# Mutating a minibinder against a Spiroplasma acyl carrier protein

The target is the acyl carrier protein of an unclassified Spiroplasma.

Target sequence: MNWLAEIAKLLKEKKGIKVKISLETNFRNLGLDSLELMDLIILAEEEYKFRIPDNKLSDINTVQDLIIIIEEVVNSNS

Starting binder sequence: SPLTPEERAIVEYRYSALSGFVRVMIAKYINSIAEARNSGDVELAERLAEEFKEFLRKAARKLRALEEALAQN

Backbone model:
Amino acid sequence: MNWLAEIAKLLKEKKGIKVKISLETNFRNLGLDSLELMDLIILAEEEYKFRIPDNKLSDINTVQDLIIIIEEVVNSNS
Amino acid sequence: SPLTPEERAIVEYRYSALSGFVRVMIAKYINSIAEARNSGDVELAERLAEEFKEFLRKAARKLRALEEALAQN
Repeated sequence: MNWLAEIAKLLKEKKGIKVKISLETNFRNLGLDSLELMDLIILAEEEYKFRIPDNKLSDINTVQDLIIIIEEVVNSNS
Repeated sequence: SPLTPEERAIVEYRYSALSGFVRVMIAKYINSIAEARNSGDVELAERLAEEFKEFLRKAARKLRALEEALAQN
């Protein structure tokens, strides 16, 4: 799965954010506060059928942070 | 318009997950404001208090919207 492309797609479709993103992109610099970011993550969990542990959610700042955690969860569940 | 059972399950999860996140963030804001006050950083404490108020207002609106979506079934 190309998670960078999928996250960019979600940002565009759910938040109207069309700017080009990279692994280093900070979600706050896209105009997302912590509540909006959490909502985006929840929508991704439902779209792609994974679950991020609650204790990791508040520490996600960059696109790379999110992708690392997604890959850990997805690969652990097979 | 009514939700399908699948759509309802998504909204219920979204509500539960956001509620849990809000509780965690309330604790974090309270602790961060207290730490700023204890260190004498009044400007930081005031910024955090305003940020906390805005967070709570947005959270209440979003959770209420999800509750209303669930109530329409």

All structures and effects on binding described here are computed predictions, and none has been tested by experiment.

Step 1. F21Y+K28T is expected to reduce affinity relative to the starting design, the initial running best. On binder helix 1, Phe21 rests against target Ser34, Leu35 and Met38, while Lys28 hydrogen-bonds to target Ser58. The variant has no reliable pose, so explanations are inferences: a hydroxyl may suit this largely nonpolar patch poorly, and threonine may not reach Ser58.

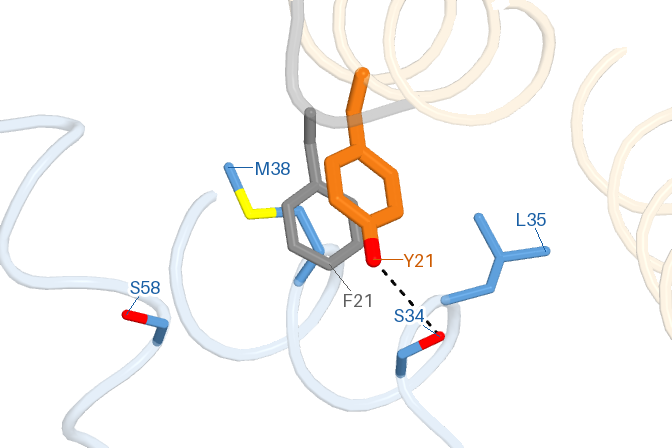
F21Y is shown with the old side chain in gray, the new one in orange, and target Ser34, Leu35, Met38 and Ser58 in blue. These views use one predicted model apiece and draw its polar contacts as dashes; some don't hold up in repeat predictions, and the text doesn't count them.

Step 2. L18F+E51D is also expected to reduce affinity. Binder Leu18 lies against target Met38, Asp39 and Ile42, and Glu51, on binder helix 2, forms a salt bridge with target Arg28. The new contacts are uncertain, but the ring may crowd the interface, and aspartate keeps the charge with less reach.

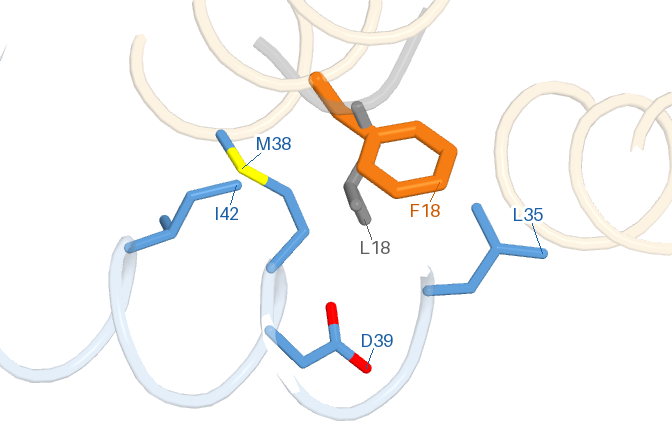
L18F is shown beside target Leu35, Met38, Asp39 and Ile42.

Step 3. For Y13W+L18I+F21A, a large reduction in affinity is expected. Binder Tyr13 contacts target Ile42, Glu45, Glu46 and Arg51, hydrogen-bonding to Glu45. The variant cannot be placed with confidence. A larger ring, an altered branch point and a missing ring could each disturb the packing of helix 1.

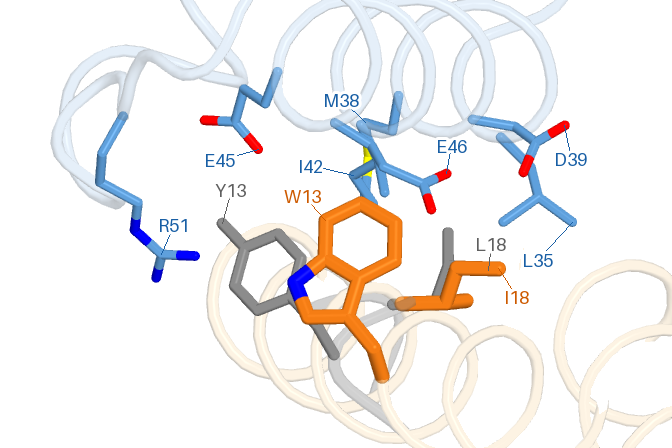
Y13W+L18I appears with target residues including Met38, Ile42, Glu45 and Arg51.

Step 4. Y13F+K28Q is expected to reduce affinity sharply. Phenylalanine lacks the hydroxyl that can bond to target Glu45, and glutamine removes the positive charge near target Ser58. No dependable pose emerges, and the two effects cannot be separated here.

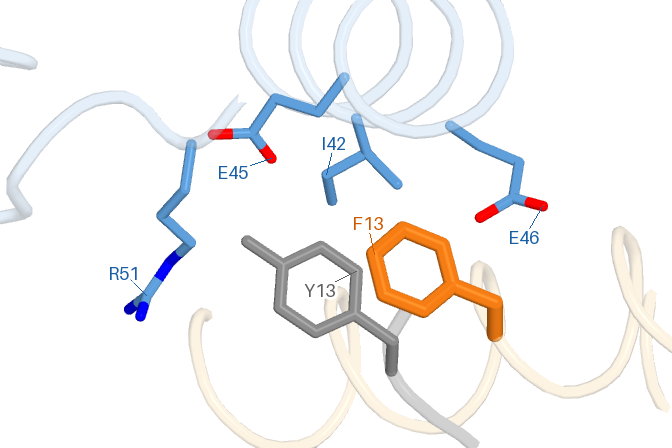
Y13F is drawn with target Ile42, Glu45, Glu46 and Arg51.

Step 5. With F21H+V22I, affinity is expected to fall. Histidine puts a smaller, more polar ring where binder Phe21 meets target Leu35 and Met38, and isoleucine enlarges binder Val22, which only grazes Leu35. Poorer hydrophobic packing is plausible, although the new arrangement is unresolved.

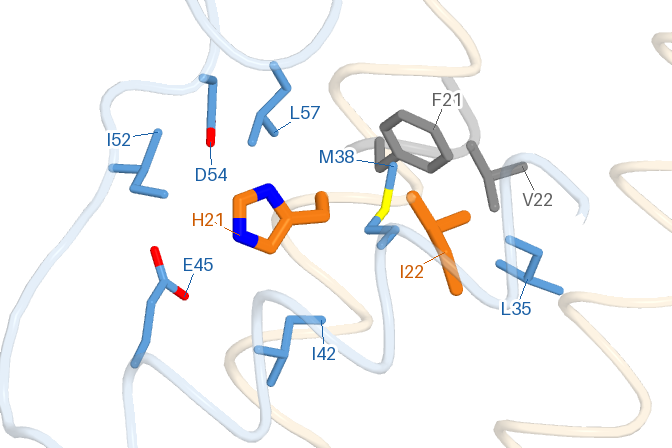
F21H+V22I is shown with target residues including Leu35, Met38 and Leu57.

Step 6. Y13M+R14K is expected to reduce affinity greatly. Binder Arg14 pairs with target Asp39 and leans on target Ile42. Lysine retains the charge but lacks the broad guanidinium group, while methionine gives up the neighboring ring and hydroxyl. Either loss could matter, and the model settles on no clear replacement contacts.

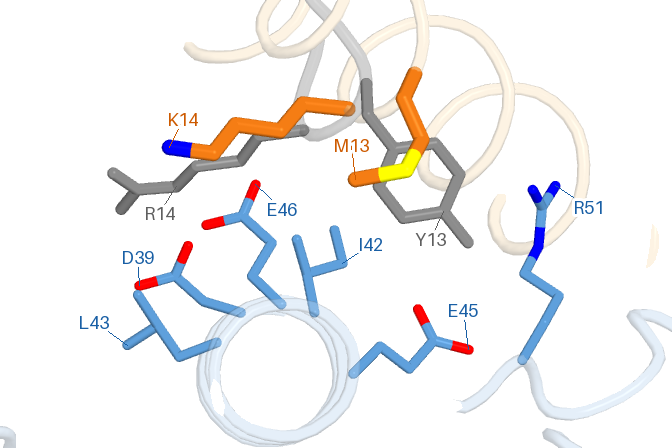
Y13M+R14K appears beside target Asp39, Ile42, Glu45 and Glu46.

Step 7. F21L+K28Q brings a large expected reduction in affinity, with no trustworthy pose. Leucine is hydrophobic but may cover target Leu35 and Met38 less well than phenylalanine. K28Q also appears in step 4, which casts suspicion on altering the contact with target Ser58 without isolating its effect.

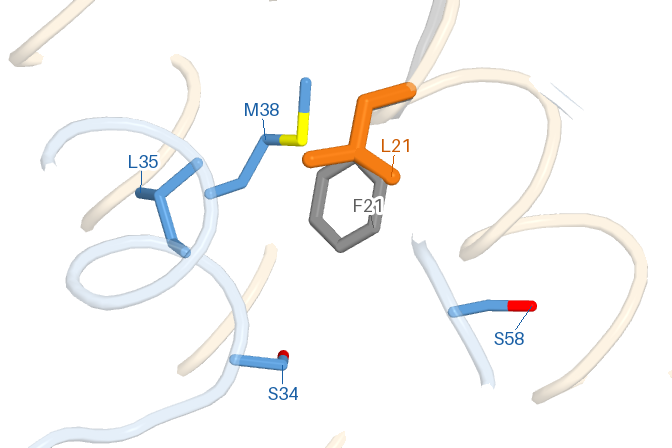
F21L, overlaid on the earlier design's pose, is shown with target Ser34, Leu35, Met38 and Ser58.

Step 8. Y13K+R14K is expected to reduce affinity. The ring against target Ile42 and the arginine paired with target Asp39 are both replaced, and the new contacts are unknown. The penalty is milder than in step 6, which differs only at binder position 13, perhaps because lysine's charge suits target Glu45 and Glu46.

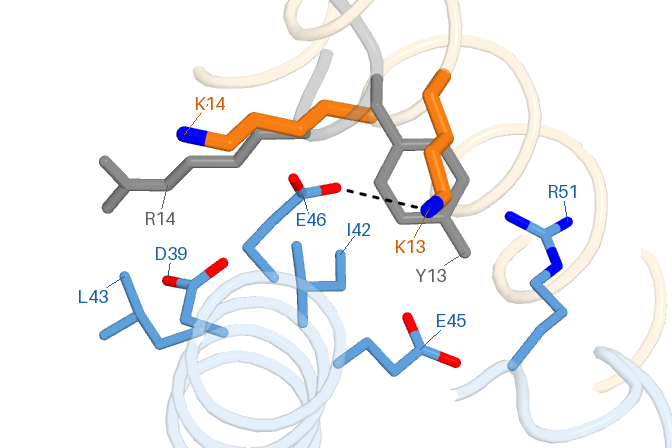
Y13K+R14K is drawn near target Asp39, Ile42, Glu45 and Glu46.

Step 9. Y13W+K28H is expected to reduce affinity substantially. Tryptophan may be too bulky for the tyrosine's site by target Glu45 and Arg51, and histidine too short for target Ser58, though the pose is too uncertain to tell. The starting design remains the running best.

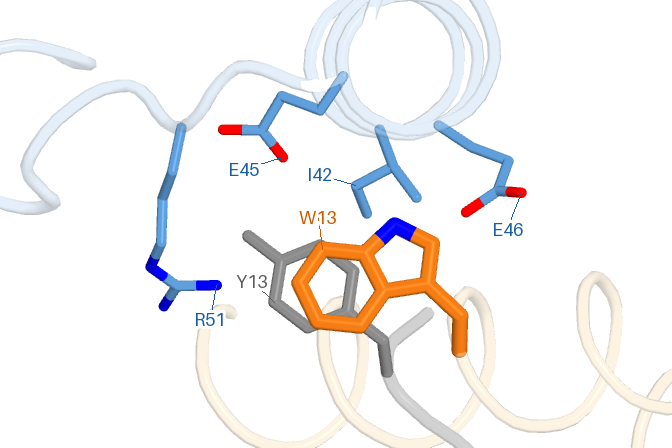
Y13W is shown with target Ile42, Glu45, Glu46 and Arg51.

Step 10. Y13F+R57E is expected to enhance affinity and becomes the running best. Binder Phe13 keeps the tyrosine's packing without its hydrogen bond. Binder Arg14 moves its salt bridge from target Asp39 to Glu46, and binder Phe21 gains target Leu57. Meanwhile, binder Ile10 and Leu18 lose their packing against target Glu46 and Asp39, respectively. Binder position 57 makes no lasting contact before or after. The contrast with step 4 suggests that K28Q is harmful, that R57E helps indirectly, or both.

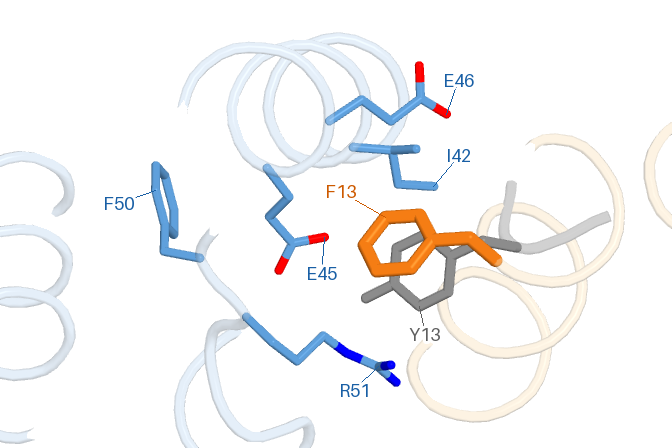
Y13F appears among target Ile42, Glu45, Glu46, Phe50 and Arg51.

Step 11. For F13V+R14K+E51S, affinity is expected to drop steeply. Valine loses all the ring's steady contacts. Lysine still touches target Ile42 but no longer pairs with target Glu46, and serine gives up what is by now a faint contact with target Arg28. The losses on helix 1 are the likelier cause.

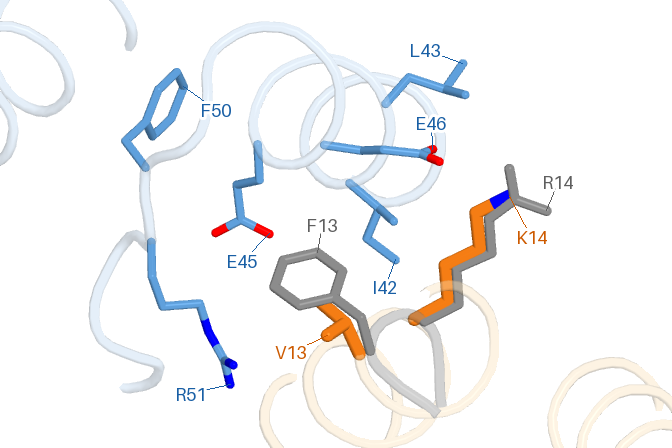
F13V+R14K is shown beside target Ile42, Glu45, Glu46 and Arg51.

Step 12. A59G+L66K is expected to enhance affinity, and both helix 2 mutations are carried forward. Binder Ala59 presses against target Leu35, whereas glycine only brushes it. Neither residue at binder position 66 engages the target steadily. Removing the methyl group may ease the fit, but the contacts alone do not explain the gain.

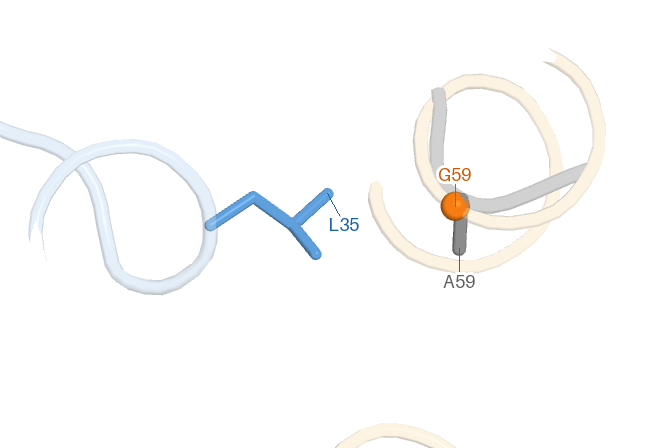
A59G is drawn next to target Leu35.

Step 13. F13L+F55K is expected to reduce affinity greatly. Binder Phe13 lies against target Ile42, Glu45 and Glu46, and binder Phe55 covers target Leu35. With both rings gone, no reliable pose is found. Placing a charge against the nonpolar Leu35 may add to the cost of lost packing.

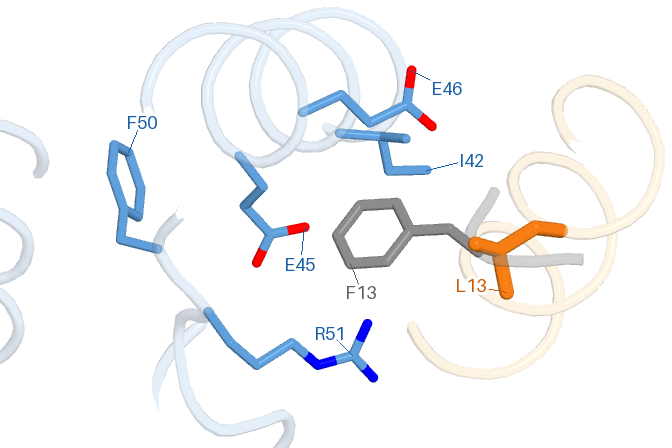
F13L appears with target Ile42, Glu45, Glu46, Phe50 and Arg51.

Step 14. With I10V+F55H, a large reduction in affinity is again expected, and the binder's placement is uncertain. Binder Ile10 now scarcely reaches target Glu46, so shortening it seems the lesser change. As in step 13, a polar residue replaces the phenylalanine facing target Leu35, suggesting that this site prefers a hydrophobic partner.

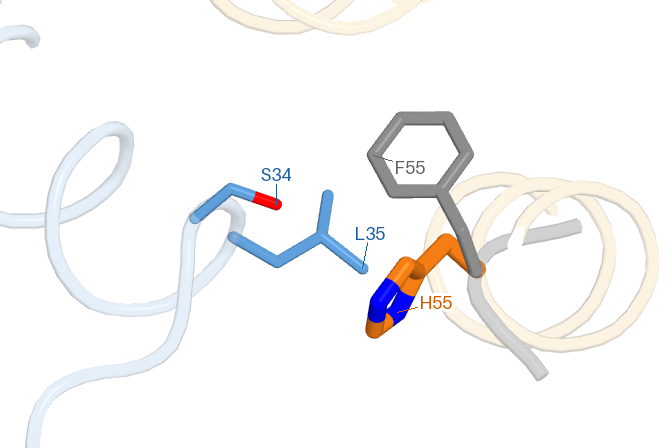
F55H, overlaid on the earlier design's pose, is shown with target Ser34 and Leu35.

Step 15. F13Y+S16D+S32D is expected to enhance affinity and gives a new running best. The restored binder Tyr13 hydrogen-bonds to target Glu45 and rests against target Glu46 and Arg51, though no longer Ile42. Where binder Ser16 only skims Arg51, Asp16 forms a salt bridge with it. Binder position 32 has no steady contact in either form. The added polar interactions plausibly explain the gain, but no mutation is tested alone.

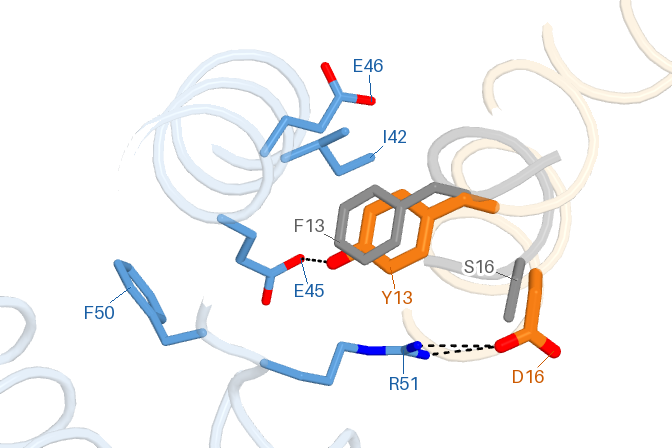
F13Y+S16D is drawn with target Ile42, Glu45, Glu46, Phe50 and Arg51.

Step 16. R47A+K53P+A60G is expected to reduce affinity and is not kept. None of these helix 2 positions contacts the target consistently, before or after. Elsewhere, binder Tyr13 regains target Ile42, while binder Met25 loses target Ser58. Proline and glycine both tend to destabilize helices, so the cost may arise within the binder's fold.

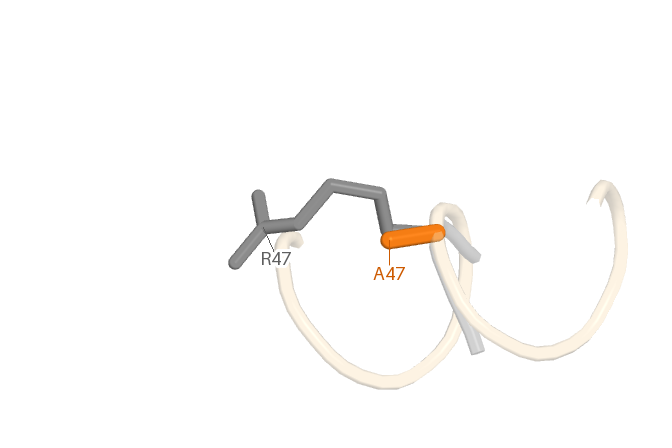
R47A is shown with no target residue close enough to draw.

Step 17. D16E+A17S+V22E is expected to reduce affinity sharply. It lengthens the side chain paired with target Arg51, adds a hydroxyl where binder Ala17 meets target Ile42, and puts a charge near target Leu35. The new contacts cannot be assigned, but polar groups probably suit the two nonpolar sites poorly.

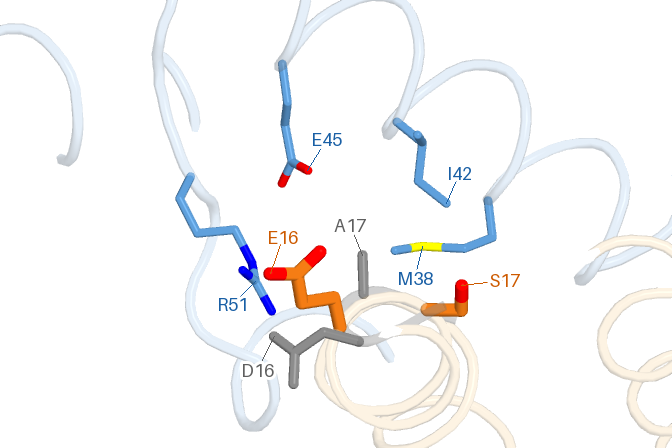
D16E+A17S, overlaid on the earlier design's pose, appears with target Met38, Ile42, Glu45 and Arg51.

The best design overall comes from step 15. It carries S16D+S32D+R57E+A59G+L66K relative to the start, has a confidently modeled interface, and is expected to have greatly enhanced affinity.

Final binder sequence: SPLTPEERAIVEYRYDALSGFVRVMIAKYINDIAEARNSGDVELAERLAEEFKEFLEKGARKLRAKEEALAQN

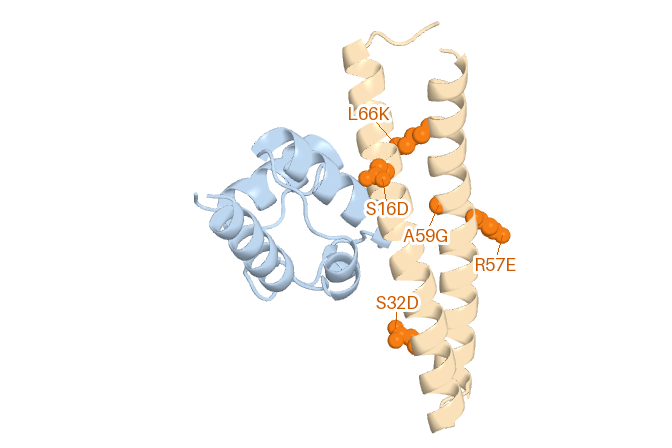
The final complex is shown with the target in pale blue, the binder in pale orange, and side chains that differ from the start as orange spheres.

Against this target, the predictions favor a hydrophobic center bordered by complementary charges. At the center, binder Phe21 covers target Leu35, Met38 and Leu57, binder Phe55 also meets Leu35, and the small binder Ala17 fits against target Ile42. Binder position 13 suits tyrosine or phenylalanine, with tyrosine adding a hydrogen bond to target Glu45.

Around this center, the favored binder offers acidic Asp16 and Glu51 to target Arg51 and Arg28, respectively. Among its basic residues, Arg14 pairs with target Glu46, Lys58 with target Asp33 and Glu36, and Lys62 with target Asp39. Binder Val24 extends the packing to target Asp54, and binder Met25 and Lys28 reach target Ser58.

Because the mutations come in groups, advice on single positions is tentative. The predictions nevertheless favor keeping binder Arg14, Leu18, Phe21, Lys28 and Phe55, and avoiding tryptophan or nonaromatic residues at position 13, polar replacements in the hydrophobic center, and proline within helix 2.